Scientist: The surface this antibody Fv covers combines a helical stretch with neighbouring strands and loops. It belongs to a DUF370 domain-containing protein from Bacillaceae.

Target sequence: MYVHAGEDMMIRSNEIIAILERETVEYSQEIQKFLQHKEDLIINLSNGDFKSLIITQPHIYFSPIASSTLKKRLLDMKDHELMI

Starting Fv: VH: QLQLQESGPGLVKPSETLTLTCTVSGGSISSSRDRWVWIRQPPGKGLEWIGHIYDGGNAFYNPSLKSRVTVSVDTSKNQFSLKLNSVAATDTALYYCARVEIEYLGVYSAIWGQGTLVTVSS VL: QSALTQPASVSGSPGQSITISCTGTSSGVRRFFYVSWYQQHPGKAPELMIYKDSNRPSGVSDRFSGSKSGNTASLTISGLQAEDEADYYCSSLRGFWKLVFGGGTKLTVL

Predicted starting complex, target first:
């Protein structure tokens, strides 16, 4: 199952470790240190105005899609699976 | 009104360590969102970010300088400092300190010191 | 060599409009965030003229405007005046922790 994360990028839903809001990333020095250590794994899908950070194994995505939207998409996919 | 002033030697010998201090007045080093920044400009050339530090001591560095650079902060003196080891002629530059505020994914405000020229020469 | 590319120089006559470009990489990896513009007169510290692509700080003339489309930001100066002759730098954040400057553009007013 895939979720659209911006710029034609589709991410396997089971590879997603965490989705962080822009404000959490913006104000957390610890997340900034984490990003510094993972610089080569960062894929920026936003064109300036990113809204969420999607952490996967191995990549980290800066997404223009709001974290609430991505979380809702993942919940909708989980509800489909449970109905089967 | 917040003001920043660089101080330190104007002349440093090759292979030695350059130390500069930025003194902050008209405000304080106390907000966890403010970046206290060092930037340099070689004569006739562009601006280069060296590194920055937060009030709690977390520092971030330009990868091209990371092996030689240290930035530190002393909130009790309202100062932050640059230490650049093993200097060479290519480290000759005008050195600026600055306070940069980040909001909504970008620089929101930038206040610069006047700059201090450092020459690396025998 | 900067990851933000600016023309080395631009020129214009008093009263004209000029535009300075700032282009980042087009790939998704290590794209920049919002762009800022700085003006630097000889012997002076840089001053922030534009932030968040298009916003002016208090006290900056409305002759200065900024825009961004794709990976290219633009600074436009209308009603060009002699005191606008300066060096102009674009700047952005990379990965939130890196502050990056363009190579600079020398504006000459003829």
């Amino acid at each position: 199952m895939y979720v659209h994360a911006g710029e034609d990028m589709m991410i396997r839903s089971n590879e997603i470790i965490a989705i962080l809001e822009r404000e959490t990333v913006e104000y957390s020095q610890e997340i900034q240190k984490f990003l510094q250590h993972k610089e080569d794994l960062i894929i920026n899908l936003s064109n300036g105005d990113f809204k969420s950070l999607i952490i996967t194994q191995p990549h980290i995505y800066f997404s223009p899609i709001a974290s609430s939207t991505l979380k809702k998409r993942l919940l909708d996919m989980k509800d489909h699976e449970l109905m089967i | 009104q917040l003001q920043l002033q660089e101080s330190g030697p104007g002349l440093v010998k090759p292979s030695e360590t350059l130390t500069l201090t930025c003194t902050v007045s008209g405000g304080s080093i106390s907000s966890s969102r403010d970046r206290w920044v060092w930037i340099r400009q070689p004569p006739g050339k562009g601006l280069e970010w060296i590194g920055h530090i937060y009030d709690g001591g977390n520092a971030f560095y330009n990868p091209s300088l990371k092996s030689r650079v240290t930035v530190s902060v002393d909130t009790s003196k309202n100062q932050f400092s640059l230490k650049l080891n093993s200097v060479a002629a290519t480290d000759t530059a005008l050195y600026y300190c600055a306070r940069v505020e980040i909001e909504y994914l970008g620089v929101y405000s930038a206040i610069w010191g006047q700059g201090t020229l450092v020459t690396v020469s025998s | 060599q900067s990851a933000l590319t600016q023309p080395a120089s631009v020129s214009g006559s008093p009263g004209q409009s000029i535009t300075i470009s700032c282009t980042g990489t087009s790939s998704g990896v290590r794209r920049f965030f919002y762009v800022s513009w700085y003006q630097q007169h000889p012997g002076k510290a840089p001053e922030l003229m534009i932030y968040k692509d298009s916003n002016r700080p208090s006290g900056v003339s409305d002759r200065f405007s900024g825009s961004k489309s794709g990976n290219t930001a633009s600074l436009t100066i209308s009603g060009l005046q002699a005191e606008d002759e300066a060096d102009y730098y674009c700047s952005s954040l990379r990965g939130f922790w890196k502050l990056v400057f363009g190579g600079g553009t020398k504006l000459t007013v003829l």

How should I read the trials?

Colleague: Every structure and every effect on binding here is a computed prediction, not a measurement. Numbering is sequential along each chain rather than by an antibody scheme. I mark binder residues heavy or light; the rest are the target's.

Scientist: What does light R30F do to the starting design?

Colleague: It is expected to give a much weaker binder. The arginine forms salt bridges with target E39 and D40, and with phenylalanine no reliable binding arrangement emerges. That acidic patch probably suits a positive charge better than a nonpolar ring.

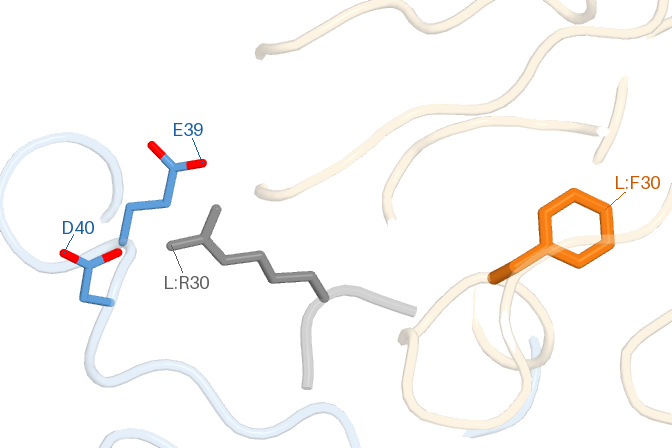
Light R30F overlaid on the earlier pose near target E39 and D40, with the old side chain gray, the new one orange and target residues blue. These views use one predicted model apiece and draw its polar contacts as dashes; the text counts only contacts that most of the models share.

Scientist: And heavy N58T?

Colleague: This is expected to be a stronger binder and becomes the current lead. Threonine keeps asparagine's hydrogen bond and packing with Q29 and also rests against K33. Its methyl group may suit the hydrocarbon part of that lysine.

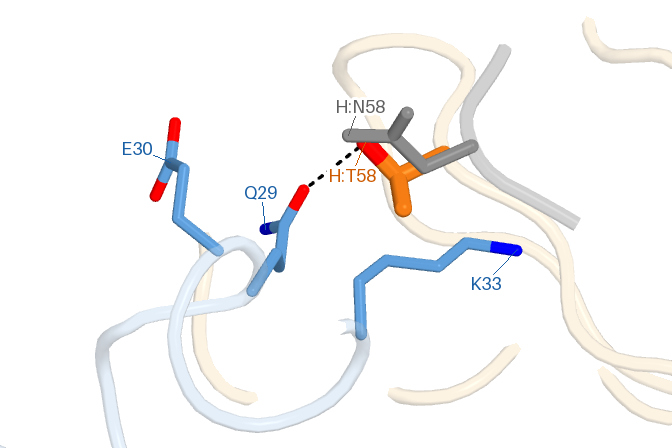
Heavy N58T beside target Q29, E30 and K33.

Scientist: What about heavy G56S, heavy Y104E and light R31H together?

Colleague: A stronger binder is expected, so all three enter the current lead. Serine adds a hydrogen bond to Q29 where glycine has no lasting contact. Heavy 104 stops packing against R22 but keeps its backbone hydrogen bond to E26. Histidine retains the backbone bond to N44 while losing the E7 salt bridge and the bond to S46. The serine may outweigh those losses, but its effect is not isolated.

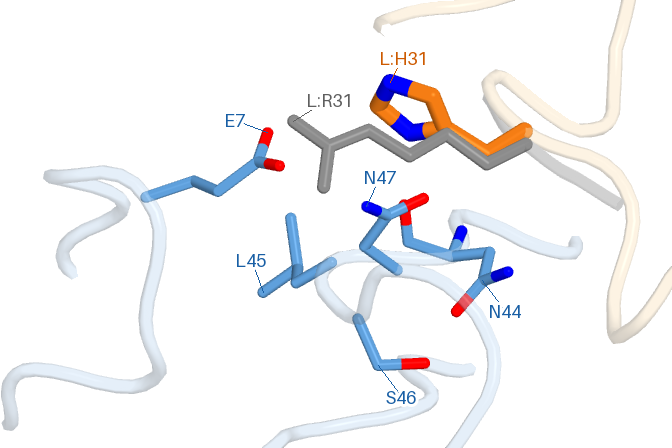
Light R31H with target E7, N44 and S46.

Scientist: Suppose light H31R restores the arginine, alongside light F33G?

Colleague: The pair is expected to make a much stronger binder, and the current lead takes both. Arginine regains the E7 salt bridge and adds hydrogen bonding to N44 and N47. Glycine gives up phenylalanine's packing against N44 and F62, only grazing the target, while heavy E104 gains a salt bridge to R22. Removing the ring may let the loops settle better, though neither substitution can be credited alone.

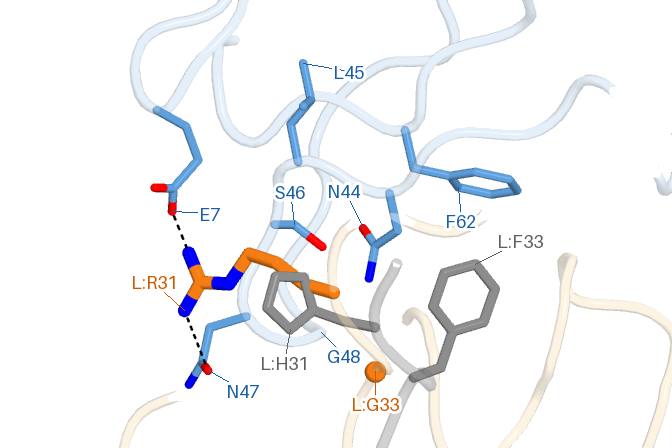
Light H31R and F33G near target E7, N44, N47 and F62.

Scientist: How does light F96D fare?

Colleague: It is expected to be a far weaker binder. The ring nestles among V25, E26, Q32, F50 and F62, spanning the helix and the surface beside it. Aspartate merely brushes E39 and I42, probably because a small, charged group cannot fill this largely hydrophobic site.

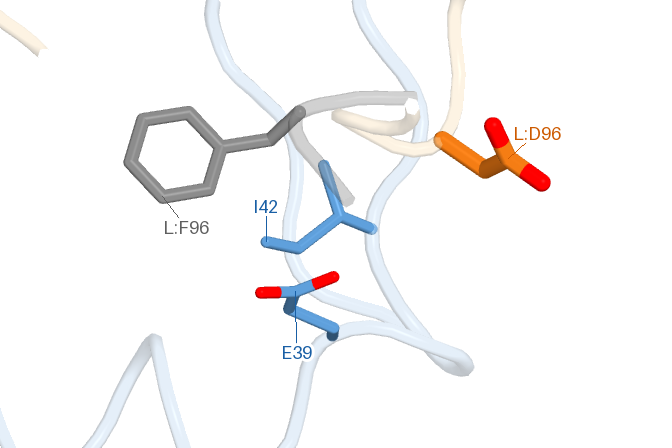
Light F96D near target E39 and I42, with the old binder overlaid on the new pose.

Scientist: What happens with heavy R35L and T58K?

Colleague: Expect a much weaker binder. Heavy 35 loses only a marginal contact with Q32. Lysine still lies against Q29 but lacks threonine's hydrogen bond and K33 contact, and heavy S56 loses its Q29 bond too. Short hydroxyl side chains seem to fit here better.

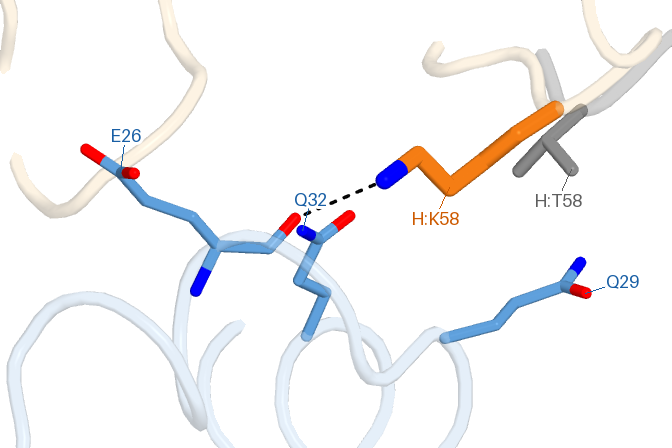
Heavy T58K near target E26, Q29 and Q32, with the old binder overlaid on the new pose.

Scientist: And heavy L105F with light F32Y and K98T?

Colleague: That combination is also expected to bind far more weakly. Heavy 105 keeps F50 and F62 but trades its G48 contacts for a backbone bond to E26, and light 32 stays peripheral. Threonine at light 98 removes a salt bridge to E39, a plausible contributor.

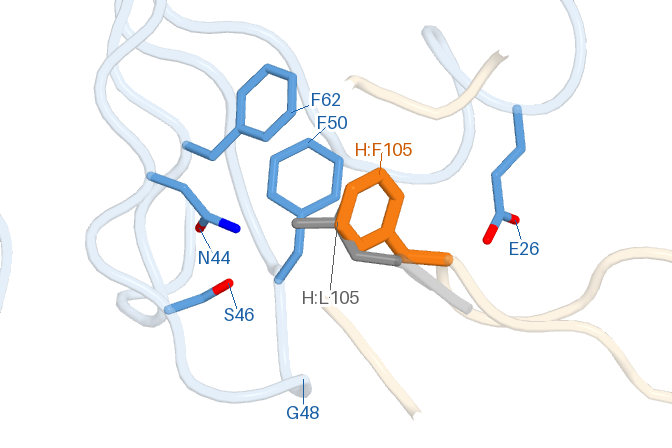
Heavy L105F among target E26, G48, F50 and F62.

Scientist: What do light G28D, F32D and F96D give?

Colleague: A much weaker binder is predicted, with no dependable placement on the target. Light 28 and 32 make little contact beforehand. Losing the light F96 ring is already costly alone and could be explanation enough.

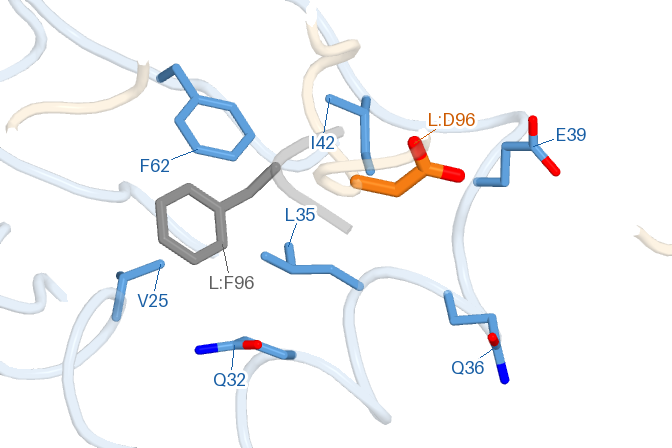
Light F96D overlaid on the earlier pose near target V25, Q32, L35 and F62.

Scientist: How about heavy E104G with L105F?

Colleague: Predicted binding is about the same, so the current lead stands. Glycine loses the R22 salt bridge and D49 contact but keeps the backbone bond to E26. Phenylalanine preserves leucine's contacts with G48, F50 and F62 and adds N44. Both substitutions may be tolerated, or their effects may cancel.

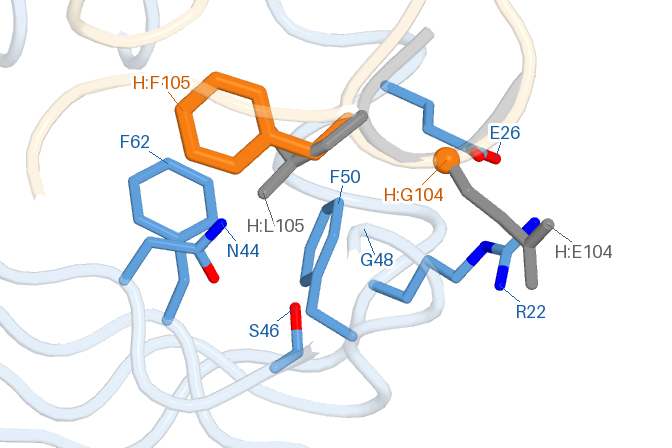
Heavy L105F and E104G with target R22, E26, G48, F50 and F62.

Scientist: What is the effect of heavy F60D?

Colleague: The variant is expected to be a weaker binder. Aspartate gains a salt bridge to K33 and a hydrogen bond to Q36, but the ring's packing against Q32 and K33 disappears. The new polar contacts apparently do not repay that loss, perhaps because water competes for them.

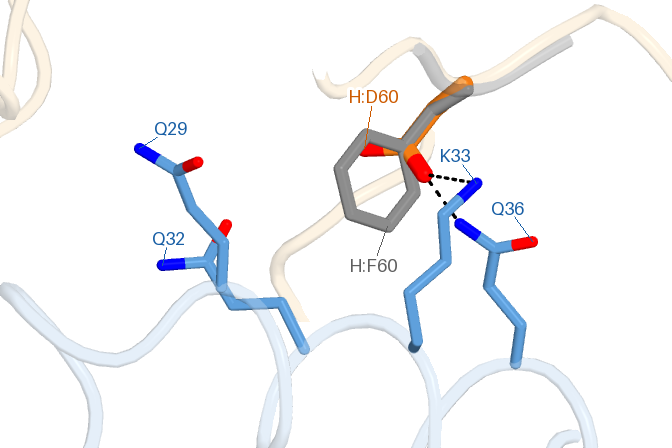
Heavy F60D beside target Q32, K33 and Q36.

Scientist: And heavy F60Y paired with light F96N?

Colleague: Much weaker binding is expected. Asparagine abandons the hydrophobic site and the binder shifts, with tyrosine leaving Q32 and K33 to bond with the target backbone from Q36 to E39. Since light F96 goes too, this says little about tyrosine alone.

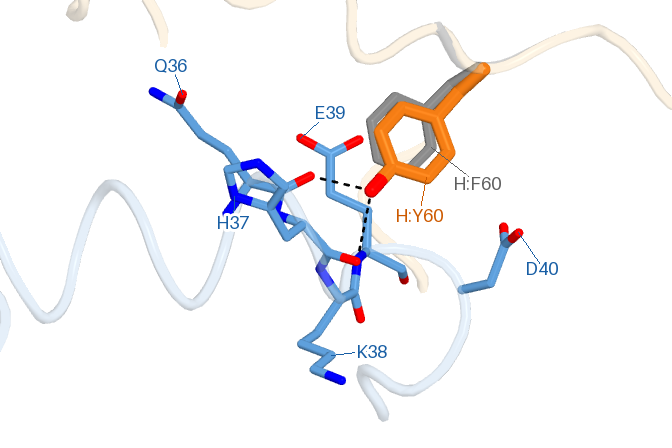
Heavy F60Y near target Q36 through D40, with the old binder overlaid on the new pose.

Scientist: What about two leucines, heavy Y54L and light F96L?

Colleague: They are expected to yield a far weaker binder. Heavy 54 keeps Q29 but loses its packing and hydrogen bond with Q32. Light L96 reaches V25, Q32 and F50, but no longer E26 or F62. Hydrophobicity alone seems not to replace the reach of these rings.

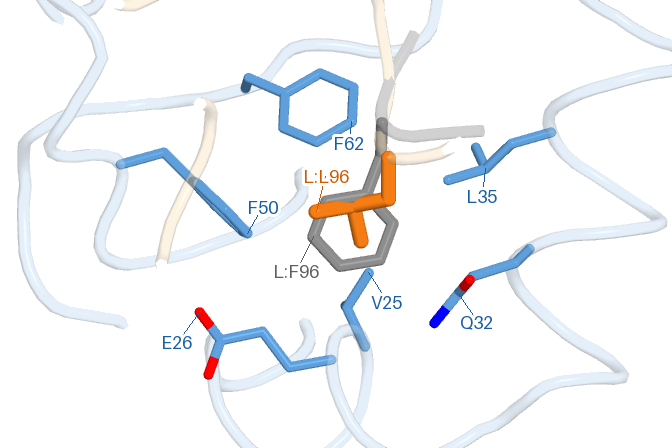
Light F96L among target V25, E26, Q32, F50 and F62.

Scientist: How do heavy R35Q and Y54D compare with the current lead?

Colleague: The prediction is a weaker binder. Glutamine drops arginine's faint Q32 contact, and aspartate only skims Q32, whereas tyrosine holds both Q29 and Q32. Heavy T58 also loses its packing. Removing the tyrosine looks the likelier cause.

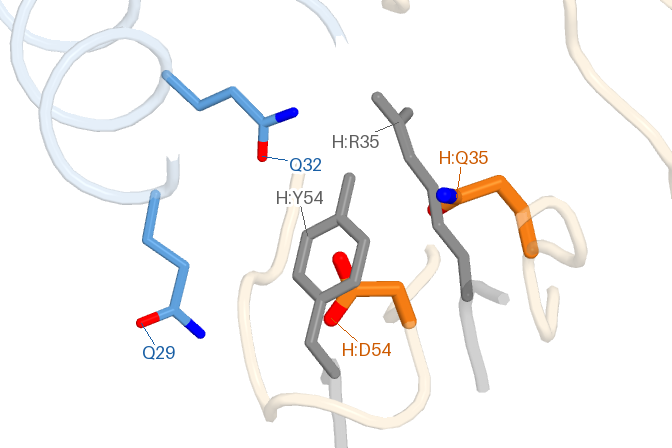
Heavy Y54D and R35Q with target Q29 and Q32.

Scientist: Take light Y34R, F96I and K98Q.

Colleague: Together they are expected to make a much weaker binder. Light 34 exchanges packing against D49 for a salt bridge with it. However, isoleucine retains only V25 and E26 of the ring's partners, and glutamine loses the E39 salt bridge. Those losses probably dominate.

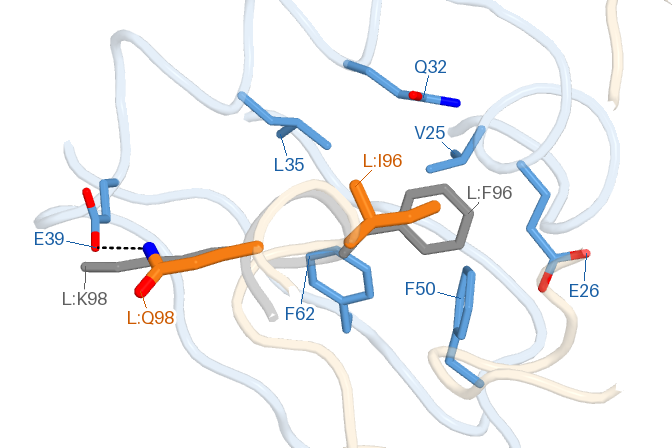
Light F96I and K98Q with target V25, E26, E39, F50 and F62.

Scientist: And heavy A59R with light R30Q and G33E?

Colleague: A far weaker binder is expected. Heavy 59 keeps its backbone bond to K33. Light 30 loses the D8 salt bridge and I43 packing it has in the current lead, and glutamate at light 33 finds no stable partner where glycine grazes the target. The lost arginine is a reasonable suspect, given light R30F.

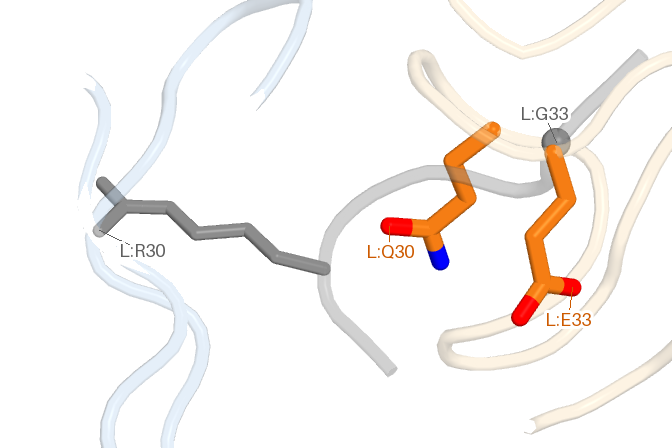
Light R30Q and G33E, with the old binder overlaid on the new pose and no target residue near enough to draw.

Scientist: What comes of heavy Y54H, heavy S56T and light G33R?

Colleague: This is expected to be a much weaker binder. The original heavy residues hydrogen-bond to Q32 and Q29, and light G33 lies beside N44, N47 and G48. Arginine might crowd that spot, but without a trustworthy pose the contacts cannot settle it.

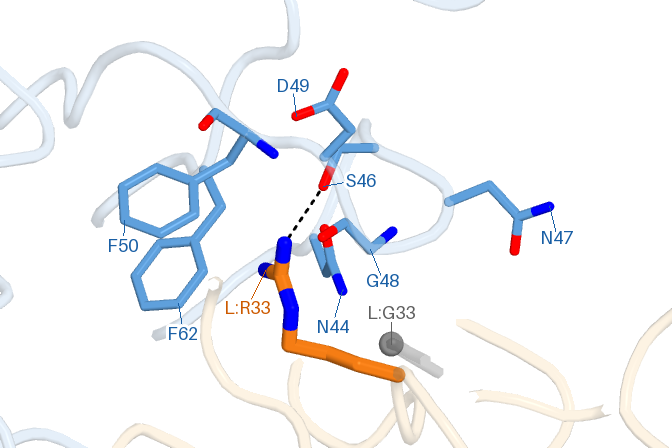
Light G33R near target N44, N47, G48 and F62.

Scientist: What about light V29W and W97Y?

Colleague: Expected binding is essentially unchanged, and neither is carried forward. Unlike the marginal valine, tryptophan at light 29 lies against I42, N44 and F62 and bonds backbone to backbone with N44. Light 97 keeps Q36 and E39, losing L35 but gaining a hydrogen bond to E39. The contacts do not explain why these additions bring no gain.

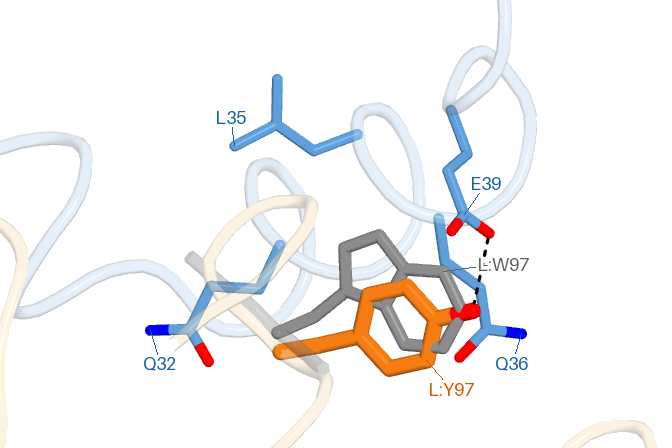
Light W97Y beside target Q32, L35, Q36 and E39.

Scientist: Which design ranks highest overall?

Colleague: The one from the fourth trial, expected to be a much stronger binder than the start. It carries heavy G56S, N58T and Y104E and light F33G, with light R31 restored.

Its sequence: VH: QLQLQESGPGLVKPSETLTLTCTVSGGSISSSRDRWVWIRQPPGKGLEWIGHIYDSGTAFYNPSLKSRVTVSVDTSKNQFSLKLNSVAATDTALYYCARVEIEELGVYSAIWGQGTLVTVSS VL: QSALTQPASVSGSPGQSITISCTGTSSGVRRFGYVSWYQQHPGKAPELMIYKDSNRPSGVSDRFSGSKSGNTASLTISGLQAEDEADYYCSSLRGFWKLVFGGGTKLTVL

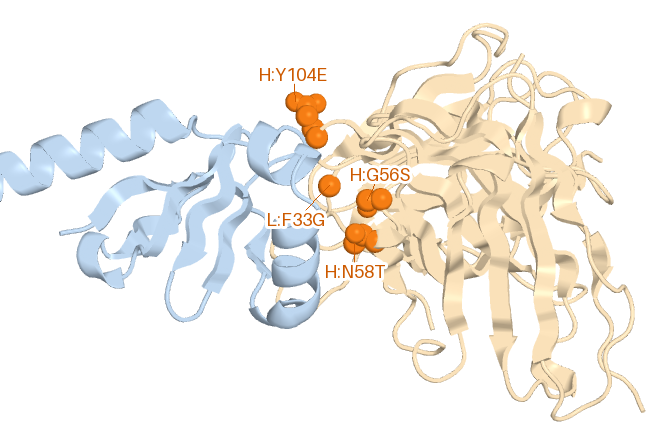
The whole final complex, with the target pale blue, the binder pale orange and side chains that differ from the start as orange spheres.

Scientist: So what does this target want from a binder?

Colleague: The predictions favor phenylalanine at light 96, against V25, F50 and F62; every variant replacing it ranks far lower. Heavy 105 adds a hydrophobic side chain nearby. Along Q29, Q32 and K33, they favor aromatic rings at heavy 54 and 60 and small hydroxyl residues at heavy 56 and 58. Positive charges at light 30, 31 and 98 complement D8, E7 and E39, while glycine at light 33 and glutamate at heavy 104 belong to the best combination.

Only light 30 and 96 and heavy 58 and 60 are varied alone, so the other preferences are less certain. The predictions argue against swapping well-packed rings for small polar groups, removing the charge at light 30, or assuming that extra contacts mean tighter binding.